# Shaping an antibody Fv against dodecin

The target is the flavin-binding protein dodecin: MSDHVYKIVELVGSSATSIEDAIQSAIKRAGQTLRNLQWFEVVQTRGHVEDGEVKHYQVVLKAGFTLEGETP

The starting binder is an antibody Fv: VH: QITLKESGPTLVKPTQTLTLTCTVSGFSLTSYYVNWIRQPPGKALEWLGVIESNGEKYYNAAFMSRLTITKDNSKNQVVLTMNNMDPVDTATYYCAREAETDTSRPFAYWGQGTLVTVSS VL: DIQMTQSPSSLSASVGDRVTITCKASQDIYEFLAWYQQKPGKAPKLLIYDATKRATGVPDRFSGSGYGTDFTFTISSLQPEDIATYFCQQLLNHPLTFGQGTKLEIK

The site on dodecin spans a helical stretch from Lys28 to Thr33, the following loop of Leu34, Arg35 and Asn36, strand residues Lys7 through Leu11, Phe65 and Thr66, and the loop around Glu68. Binder residues carry H: for the heavy chain or L: for the light chain, while target residues have no prefix. Numbering runs sequentially along each chain and follows no antibody scheme.

Nothing here is measured; every structure and outcome is a prediction. Each trial makes one or two swaps in the current lead, the best design so far, and is judged against it.

## H:Asp102 to Ala and L:Leu91 to Ala

Assume H:Asp102 to Ala and L:Leu91 to Ala are introduced. Is binding predicted to drop? No, it is predicted to stay about level, and the starting design remains the current lead.

In CDR-H3, H:Asp102 rests against Glu68 and hydrogen-bonds to Asn36 through its backbone. Alanine trades these for a backbone bond to Arg35, while H:Thr103 loses contact with Phe65. L:91 only grazes Thr33 and Leu34 with either side chain.

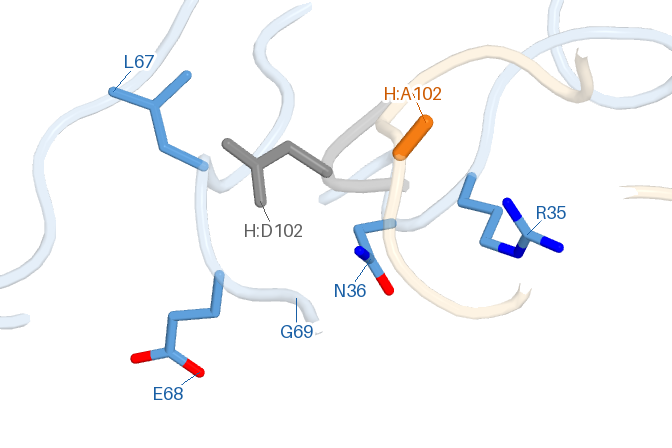
H:Asp102 to Ala near Arg35, Asn36 and Glu68, with the old side chain gray, the new one orange and target residues blue. The close-ups each come from a single predicted structure, whose polar contacts are dashed; the text follows the consensus of the predictions, so the two can differ.

## H:Arg105 to Thr and L:Tyr30 to Lys

Is H:Arg105 to Thr with L:Tyr30 to Lys a neutral change for binding? No, it is predicted to be highly detrimental.

H:Arg105 in CDR-H3 lies against Thr33 and Arg35. L:Tyr30 in CDR-L1 covers Val9 and Glu10 and hydrogen-bonds to the Glu10 backbone. The variant cannot be placed reliably, perhaps because two large contacting side chains go at once.

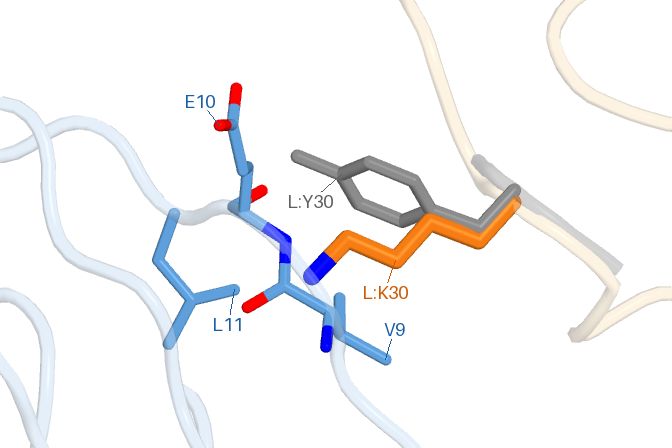
L:Tyr30 to Lys, overlaid on the earlier design's pose, with Val9, Glu10 and Leu11.

## H:Glu52 to Phe

Does H:Glu52 to Phe reduce affinity for dodecin? No, it raises predicted affinity, and this variant becomes the current lead.

The CDR-H2 glutamate hardly reaches Gln32, whereas phenylalanine packs against it, plausibly because a flat ring offers the glutamine a broader surface. H:Arg105 gains a hydrogen bond to the Gly31 backbone, and L:Phe32 meets Phe65. In exchange, Gln32 loses its packing with H:Tyr58 and its hydrogen bond with L:His94.

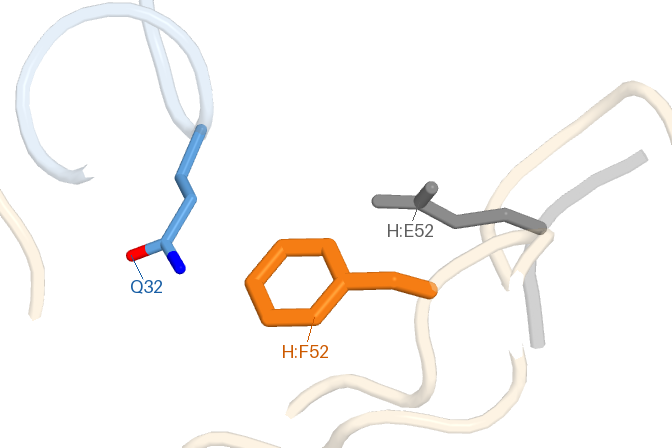
H:Glu52 to Phe beside Gln32.

## H:Glu100 to Asn and L:His94 to Ser

Would you expect H:Glu100 to Asn and L:His94 to Ser to help the binder engage dodecin? No, they are predicted to hinder it severely.

H:Glu100 in CDR-H3 packs against Arg35, forms a salt bridge with it and makes backbone hydrogen bonds to Glu70. L:His94 in CDR-L3 sits on Gln32 and Thr33. Asparagine lacks the charge and serine the ring, but with no dependable model of the complex, the blame cannot be divided.

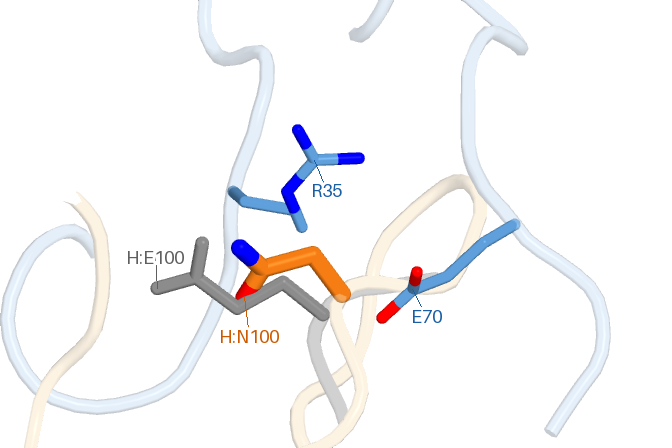
H:Glu100 to Asn with Arg35 and Glu70.

## H:Tyr33 to Asn

Assume H:Tyr33 to Asn is introduced. Is binding predicted to drop? Yes, it is.

This CDR-H1 tyrosine only brushes Gly31 and Gln32, and asparagine makes no lasting contact. The salt bridge from H:Glu56 to Lys28 disappears and L:Phe32 leaves Phe65, although H:Tyr58 gains packing on Gln32 and L:Tyr30 on Glu10. The ring may help position its neighbors.

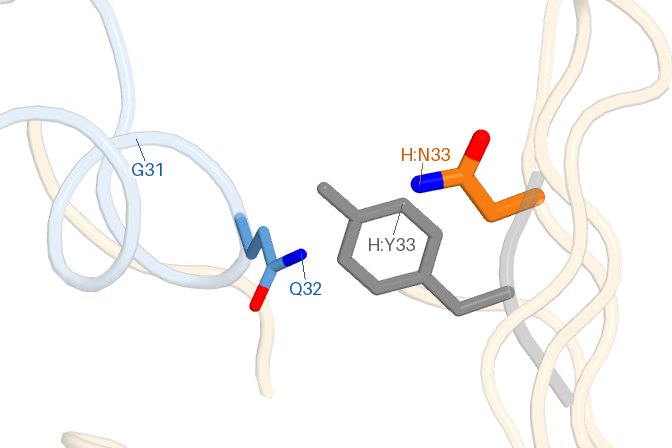
H:Tyr33 to Asn near Gly31 and Gln32.

## H:Glu100 to Gly and H:Arg105 to Asn

Are H:Glu100 to Gly and H:Arg105 to Asn together neutral for binding? No, they are computed to be very damaging.

Both original residues contact Arg35, and H:Arg105 also reaches Thr33 and the Gly31 backbone. No trustworthy pose emerges for the variant. Removing a salt bridge while shortening the arginine probably leaves CDR-H3 with too little hold on this region.

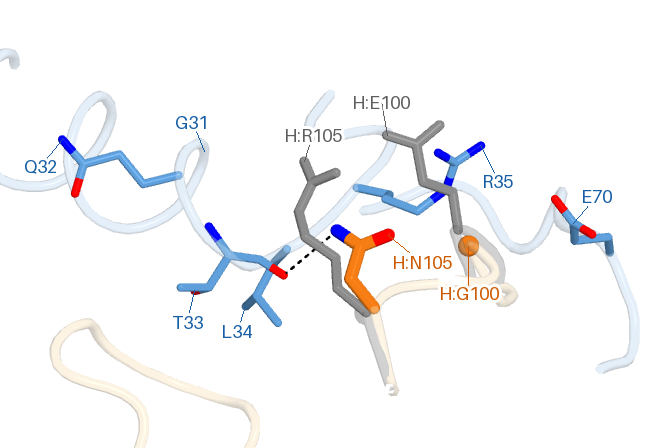
H:Arg105 to Asn and H:Glu100 to Gly, with Gly31 through Arg35 and Glu70.

## H:Tyr109 to Glu

Does H:Tyr109 to Glu reduce the binder's affinity? Yes, predicted affinity falls.

The tyrosine, at the end of CDR-H3, just skims Glu70, and glutamate finds no steady partner. L:Phe32 loses Phe65 while H:Tyr58 picks up Gln32. Repulsion from Glu70 or poorer support for the loop could be responsible, but so faint a contact settles neither.

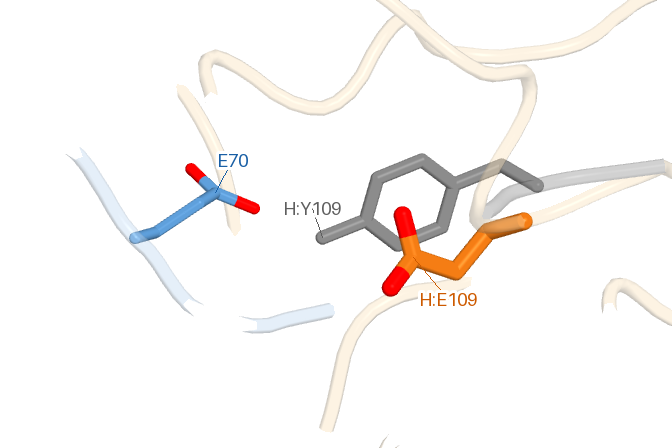
H:Tyr109 to Glu near Glu70.

## L:Phe32 to Tyr

Would you expect L:Phe32 to Tyr to help engagement? No, the prediction is that it hinders it.

In CDR-L1, L:Phe32 lies on a hydrophobic patch of Val9, Leu34 and Phe65. Tyrosine keeps only Leu34, and H:Thr103 also loses Phe65. The added hydroxyl probably fits poorly among these nonpolar groups. L:Lys53 no longer sits near the like-charged Lys7, but any relief appears insufficient.

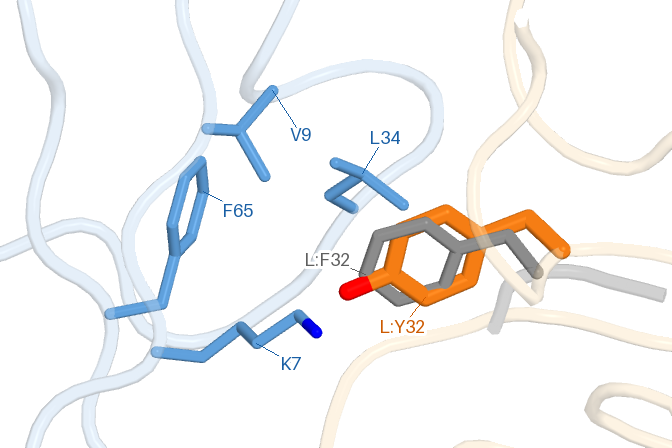
L:Phe32 to Tyr with Lys7, Val9, Leu34 and Phe65.

## H:Asp102 to Pro and L:Glu31 to Gln

Suppose H:Asp102 to Pro and L:Glu31 to Gln are made. Is binding predicted to drop? No, it is predicted to hold roughly steady, and the current lead stays.

Proline keeps the backbone bond to Asn36 but gives up Glu68 and Gly69, and H:Glu100 stops packing against Arg35. In CDR-L1, glutamine loses the salt bridge to Lys7, while L:Lys53 ceases to crowd that same positive charge. These electrostatic changes may partly cancel.

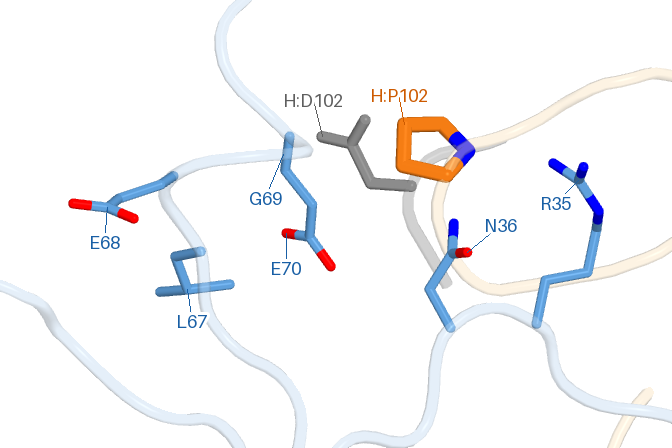
H:Asp102 to Pro with Arg35, Asn36 and Leu67 through Glu70.

## L:Leu91 to Phe

Is L:Leu91 to Phe neutral as far as binding goes? No, the predicted loss is large.

This CDR-L3 leucine makes only glancing contact with Thr33 and Leu34, yet phenylalanine leaves the binder without a reliable pose. Target contacts do not explain this. Since alanine is tolerated in an earlier pair, the rigid, bulkier ring may crowd the binder's own loops.

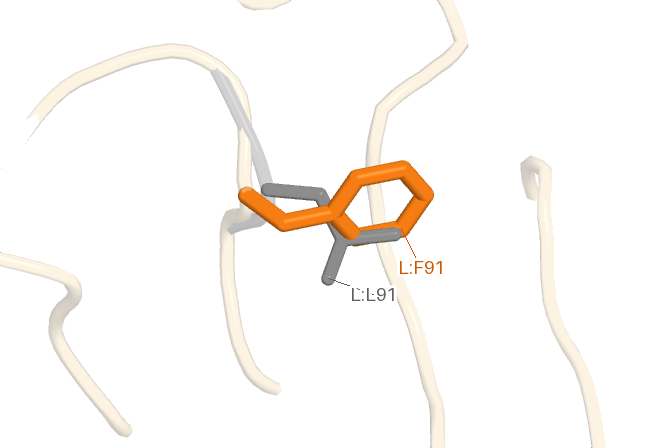
L:Leu91 to Phe, overlaid on the earlier design's pose, with no target residue near enough to draw.

## H:Tyr33 to Phe and H:Glu100 to Gly

Do H:Tyr33 to Phe and H:Glu100 to Gly reduce affinity? Yes, they lower the modelled affinity.

Glycine makes backbone bonds to Arg35 and Glu70 but cannot supply glutamate's salt bridge or packing with Arg35. H:Phe33 stays peripheral, grazing Gln32. H:Arg105 also loses its bond to Gly31, and L:Phe32 its contact with Phe65. The missing charge is a plausible cause, though the missing hydroxyl may contribute.

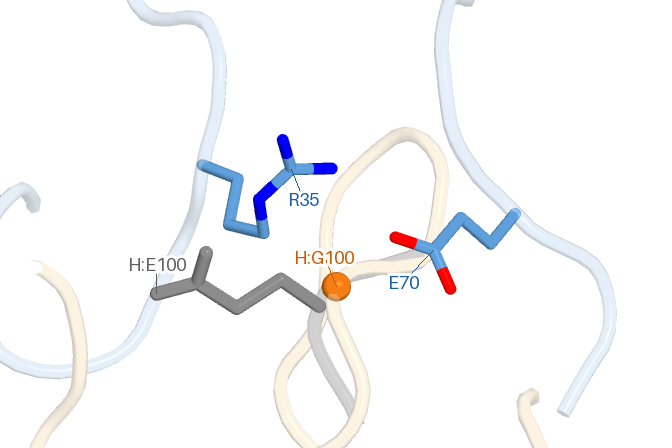
H:Glu100 to Gly with Arg35 and Glu70.

## H:Arg105 to Gly

Would you expect H:Arg105 to Gly to help the binder engage? No, it is predicted to hinder engagement greatly.

H:Arg105 sits close to the positive Arg35, so removing it might look attractive. But it also packs along Thr33 and Arg35 and bonds to the Gly31 backbone, and the glycine variant has no convincing placement. Those contacts apparently outweigh the repulsion, and glycine may also loosen the loop.

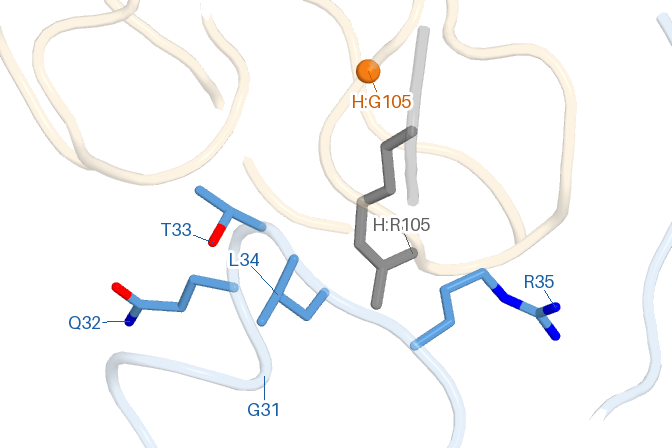
H:Arg105 to Gly, overlaid on the earlier design's pose, with Gly31 through Arg35.

## L:Glu31 to Asp and L:Leu92 to Phe

Assume L:Glu31 to Asp and L:Leu92 to Phe are introduced. Is binding predicted to drop? No, it is predicted to rise, and both swaps join the current lead.

The shorter aspartate preserves the salt bridge to Lys7. In CDR-L3, phenylalanine keeps leucine's packing on Leu34 and backbone bond to Thr33, and extends to Val9. H:Thr103 now packs against Lys7 and hydrogen-bonds to it. Fuller coverage of the hydrophobic patch and a closer fit around Lys7 could each contribute.

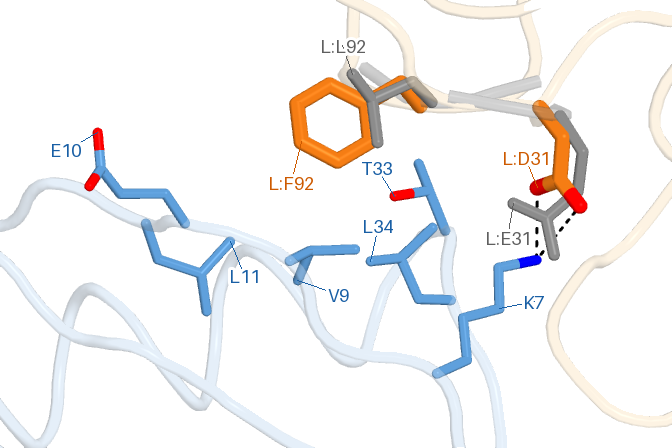
L:Leu92 to Phe and L:Glu31 to Asp, with Lys7, Val9, Thr33 and Leu34.

## H:Asp102 to Gly and L:Leu91 to Ala

Is H:Asp102 to Gly with L:Leu91 to Ala a neutral change? Yes, predicted binding is about the same, and the pair is not carried forward.

Glycine exchanges contacts with Asn36, Leu67 and Glu68 for a backbone bond to Arg35, while L:91 remains marginal. The backbones of H:Ala99 and H:Ser104 gain bonds to Arg35, and H:Arg105 gains one to the Gln32 backbone. Lost packing, of H:Glu100 on Arg35 and L:Phe32 on Phe65, may offset these gains.

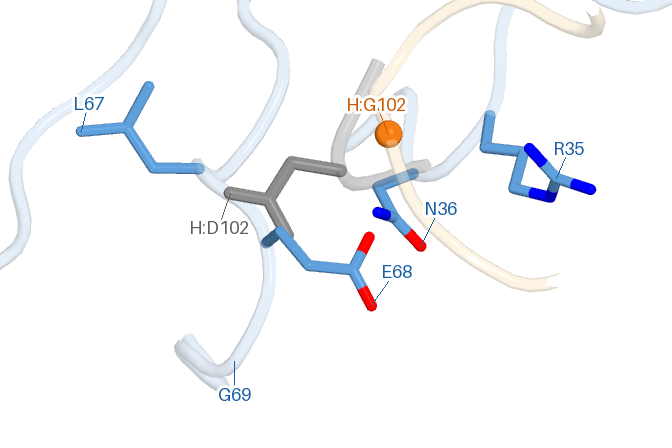
H:Asp102 to Gly with Arg35, Asn36, Leu67 and Glu68.

## H:Thr103 to Trp and L:Phe92 to Ser

Do H:Thr103 to Trp and L:Phe92 to Ser reduce affinity? Yes, computed affinity falls sharply.

H:Thr103 in CDR-H3 fits against Lys7 and Phe65, hydrogen-bonds to Lys7 and pairs its backbone with that of Arg35. Tryptophan may be too large there, while serine is probably too small and polar to cover Val9 and Leu34. The variant's pose is uncertain, and either swap could be responsible.

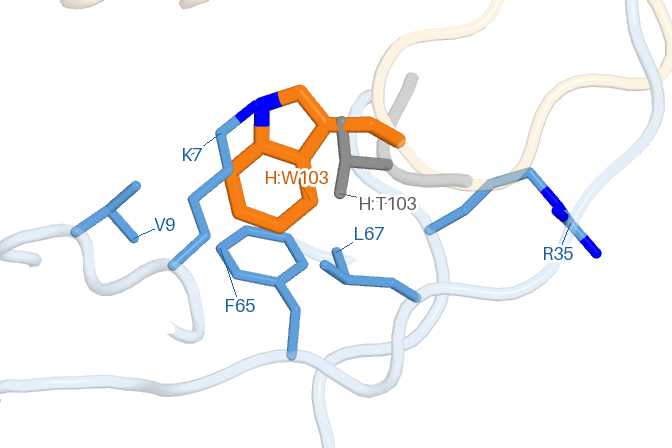
H:Thr103 to Trp, overlaid on the earlier design's pose, with Lys7, Val9, Arg35 and Phe65.

## H:Asp102 to Gly and L:Lys53 to Ser

Would you expect H:Asp102 to Gly and L:Lys53 to Ser to help engagement? Yes, they are predicted to help, and both enter the current lead.

Glycine gives up aspartate's hold on Asn36, Leu67 and Glu68 and only brushes the target. Again H:Ala99 and H:Ser104 gain bonds to Arg35 and H:Arg105 to Gln32, while H:Glu100 and L:Phe32 lose the same packing.

Neither residue at L:53, in CDR-L2, touches dodecin steadily, so contacts do not explain why this pair outperforms the earlier one containing H:Gly102. Removing a positive charge in the vicinity of Lys7 may help, as may retaining L:Leu91.

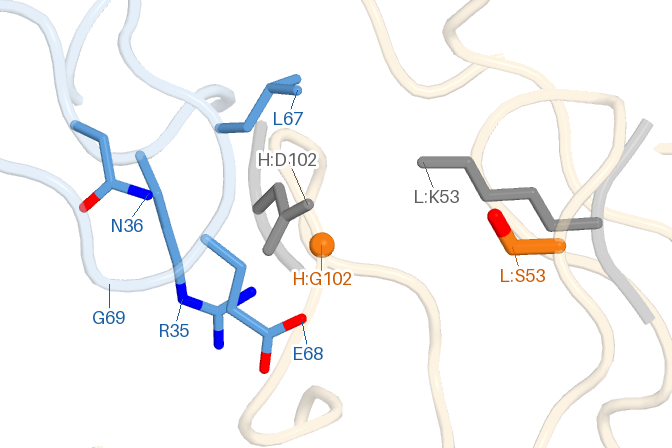
H:Asp102 to Gly and L:Lys53 to Ser, with Arg35, Asn36 and Leu67 through Gly69.

## H:Tyr33 to Phe and L:His94 to Ser

Suppose H:Tyr33 to Phe and L:His94 to Ser are made. Is binding predicted to drop? Yes, and steeply.

Where histidine lies against Gln32 and Thr33, serine merely skims the helix, and H:Phe33 loses tyrosine's faint contacts. H:Tyr58 shifts to Gln32, abandoning its packing and hydrogen bond with Arg29, and H:Arg105 loses its bond to Gln32. Both pairs containing L:Ser94 fare very poorly, which suggests the histidine matters, though no trial isolates it.

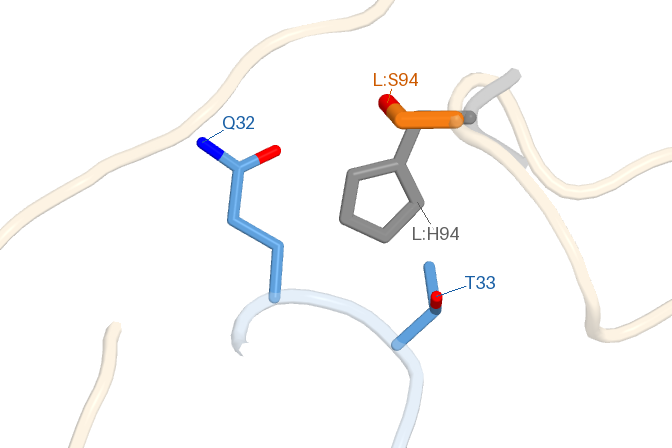
L:His94 to Ser beside Gln32 and Thr33.

## H:Arg105 to Leu and L:Leu91 to Pro

Are H:Arg105 to Leu and L:Leu91 to Pro neutral for binding? No, they are predicted to be detrimental.

H:Arg105 now hydrogen-bonds to the backbones of Gly31, Gln32 and Leu34, at a helix end where exposed carbonyls suit its positive tip. Leucine retains packing on Thr33 but loses these bonds and the Arg35 contact. L:Pro91 grazes only Thr33 and may also alter the shape of CDR-L3.

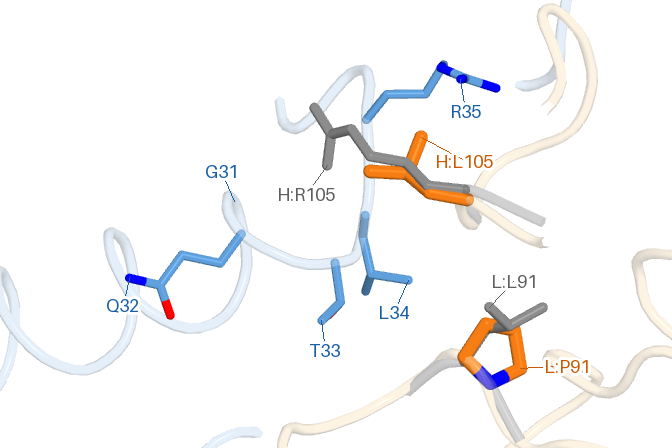
H:Arg105 to Leu and L:Leu91 to Pro, with Gly31 through Arg35.

## The final design

The best design overall is: VH: QITLKESGPTLVKPTQTLTLTCTVSGFSLTSYYVNWIRQPPGKALEWLGVIFSNGEKYYNAAFMSRLTITKDNSKNQVVLTMNNMDPVDTATYYCAREAETGTSRPFAYWGQGTLVTVSS VL: DIQMTQSPSSLSASVGDRVTITCKASQDIYDFLAWYQQKPGKAPKLLIYDATSRATGVPDRFSGSGYGTDFTFTISSLQPEDIATYFCQQLFNHPLTFGQGTKLEIK

It carries H:Glu52 to Phe, H:Asp102 to Gly, L:Glu31 to Asp, L:Lys53 to Ser and L:Leu92 to Phe. It is predicted to be far better than the start, with moderate confidence in the modelled interface.

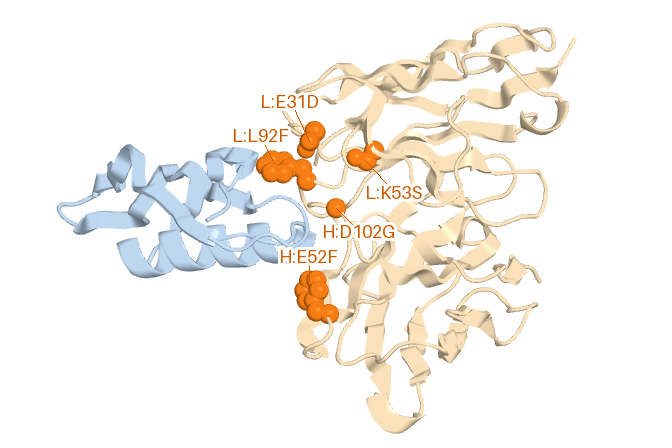
The whole final complex, with dodecin pale blue, the binder pale orange and side chains that differ from the start as orange spheres.

## What dodecin wants from a binder

Along the helix, the predictions favor rings at H:Phe52 and L:His94 against Gln32, with H:Glu56 pairing with Lys28 and H:Tyr58 meeting Arg29. At the helix end they favor arginine at H:105, despite nearby Arg35. That target residue is held by the backbones of H:Ala99, H:Thr101, H:Thr103 and H:Ser104, while H:102 appears to accept several small residues.

Over Val9 and Leu34, the predictions favor nonpolar rings at L:Phe32 and L:Phe92, flanked by L:Tyr30. Lys7 is met by the acids L:Asp31 and L:Asp50 and by the compact, polar H:Thr103.

Single swaps argue against a hydroxyl on L:Phe32, a phenyl ring at L:91, glycine at H:105, and trading the peripheral rings of H:Tyr33 or H:Tyr109 for smaller polar side chains. On the less certain evidence of paired swaps, the predictions also disfavor enlarging H:Thr103, shrinking L:Phe92 or L:His94, and removing the charge of H:Glu100.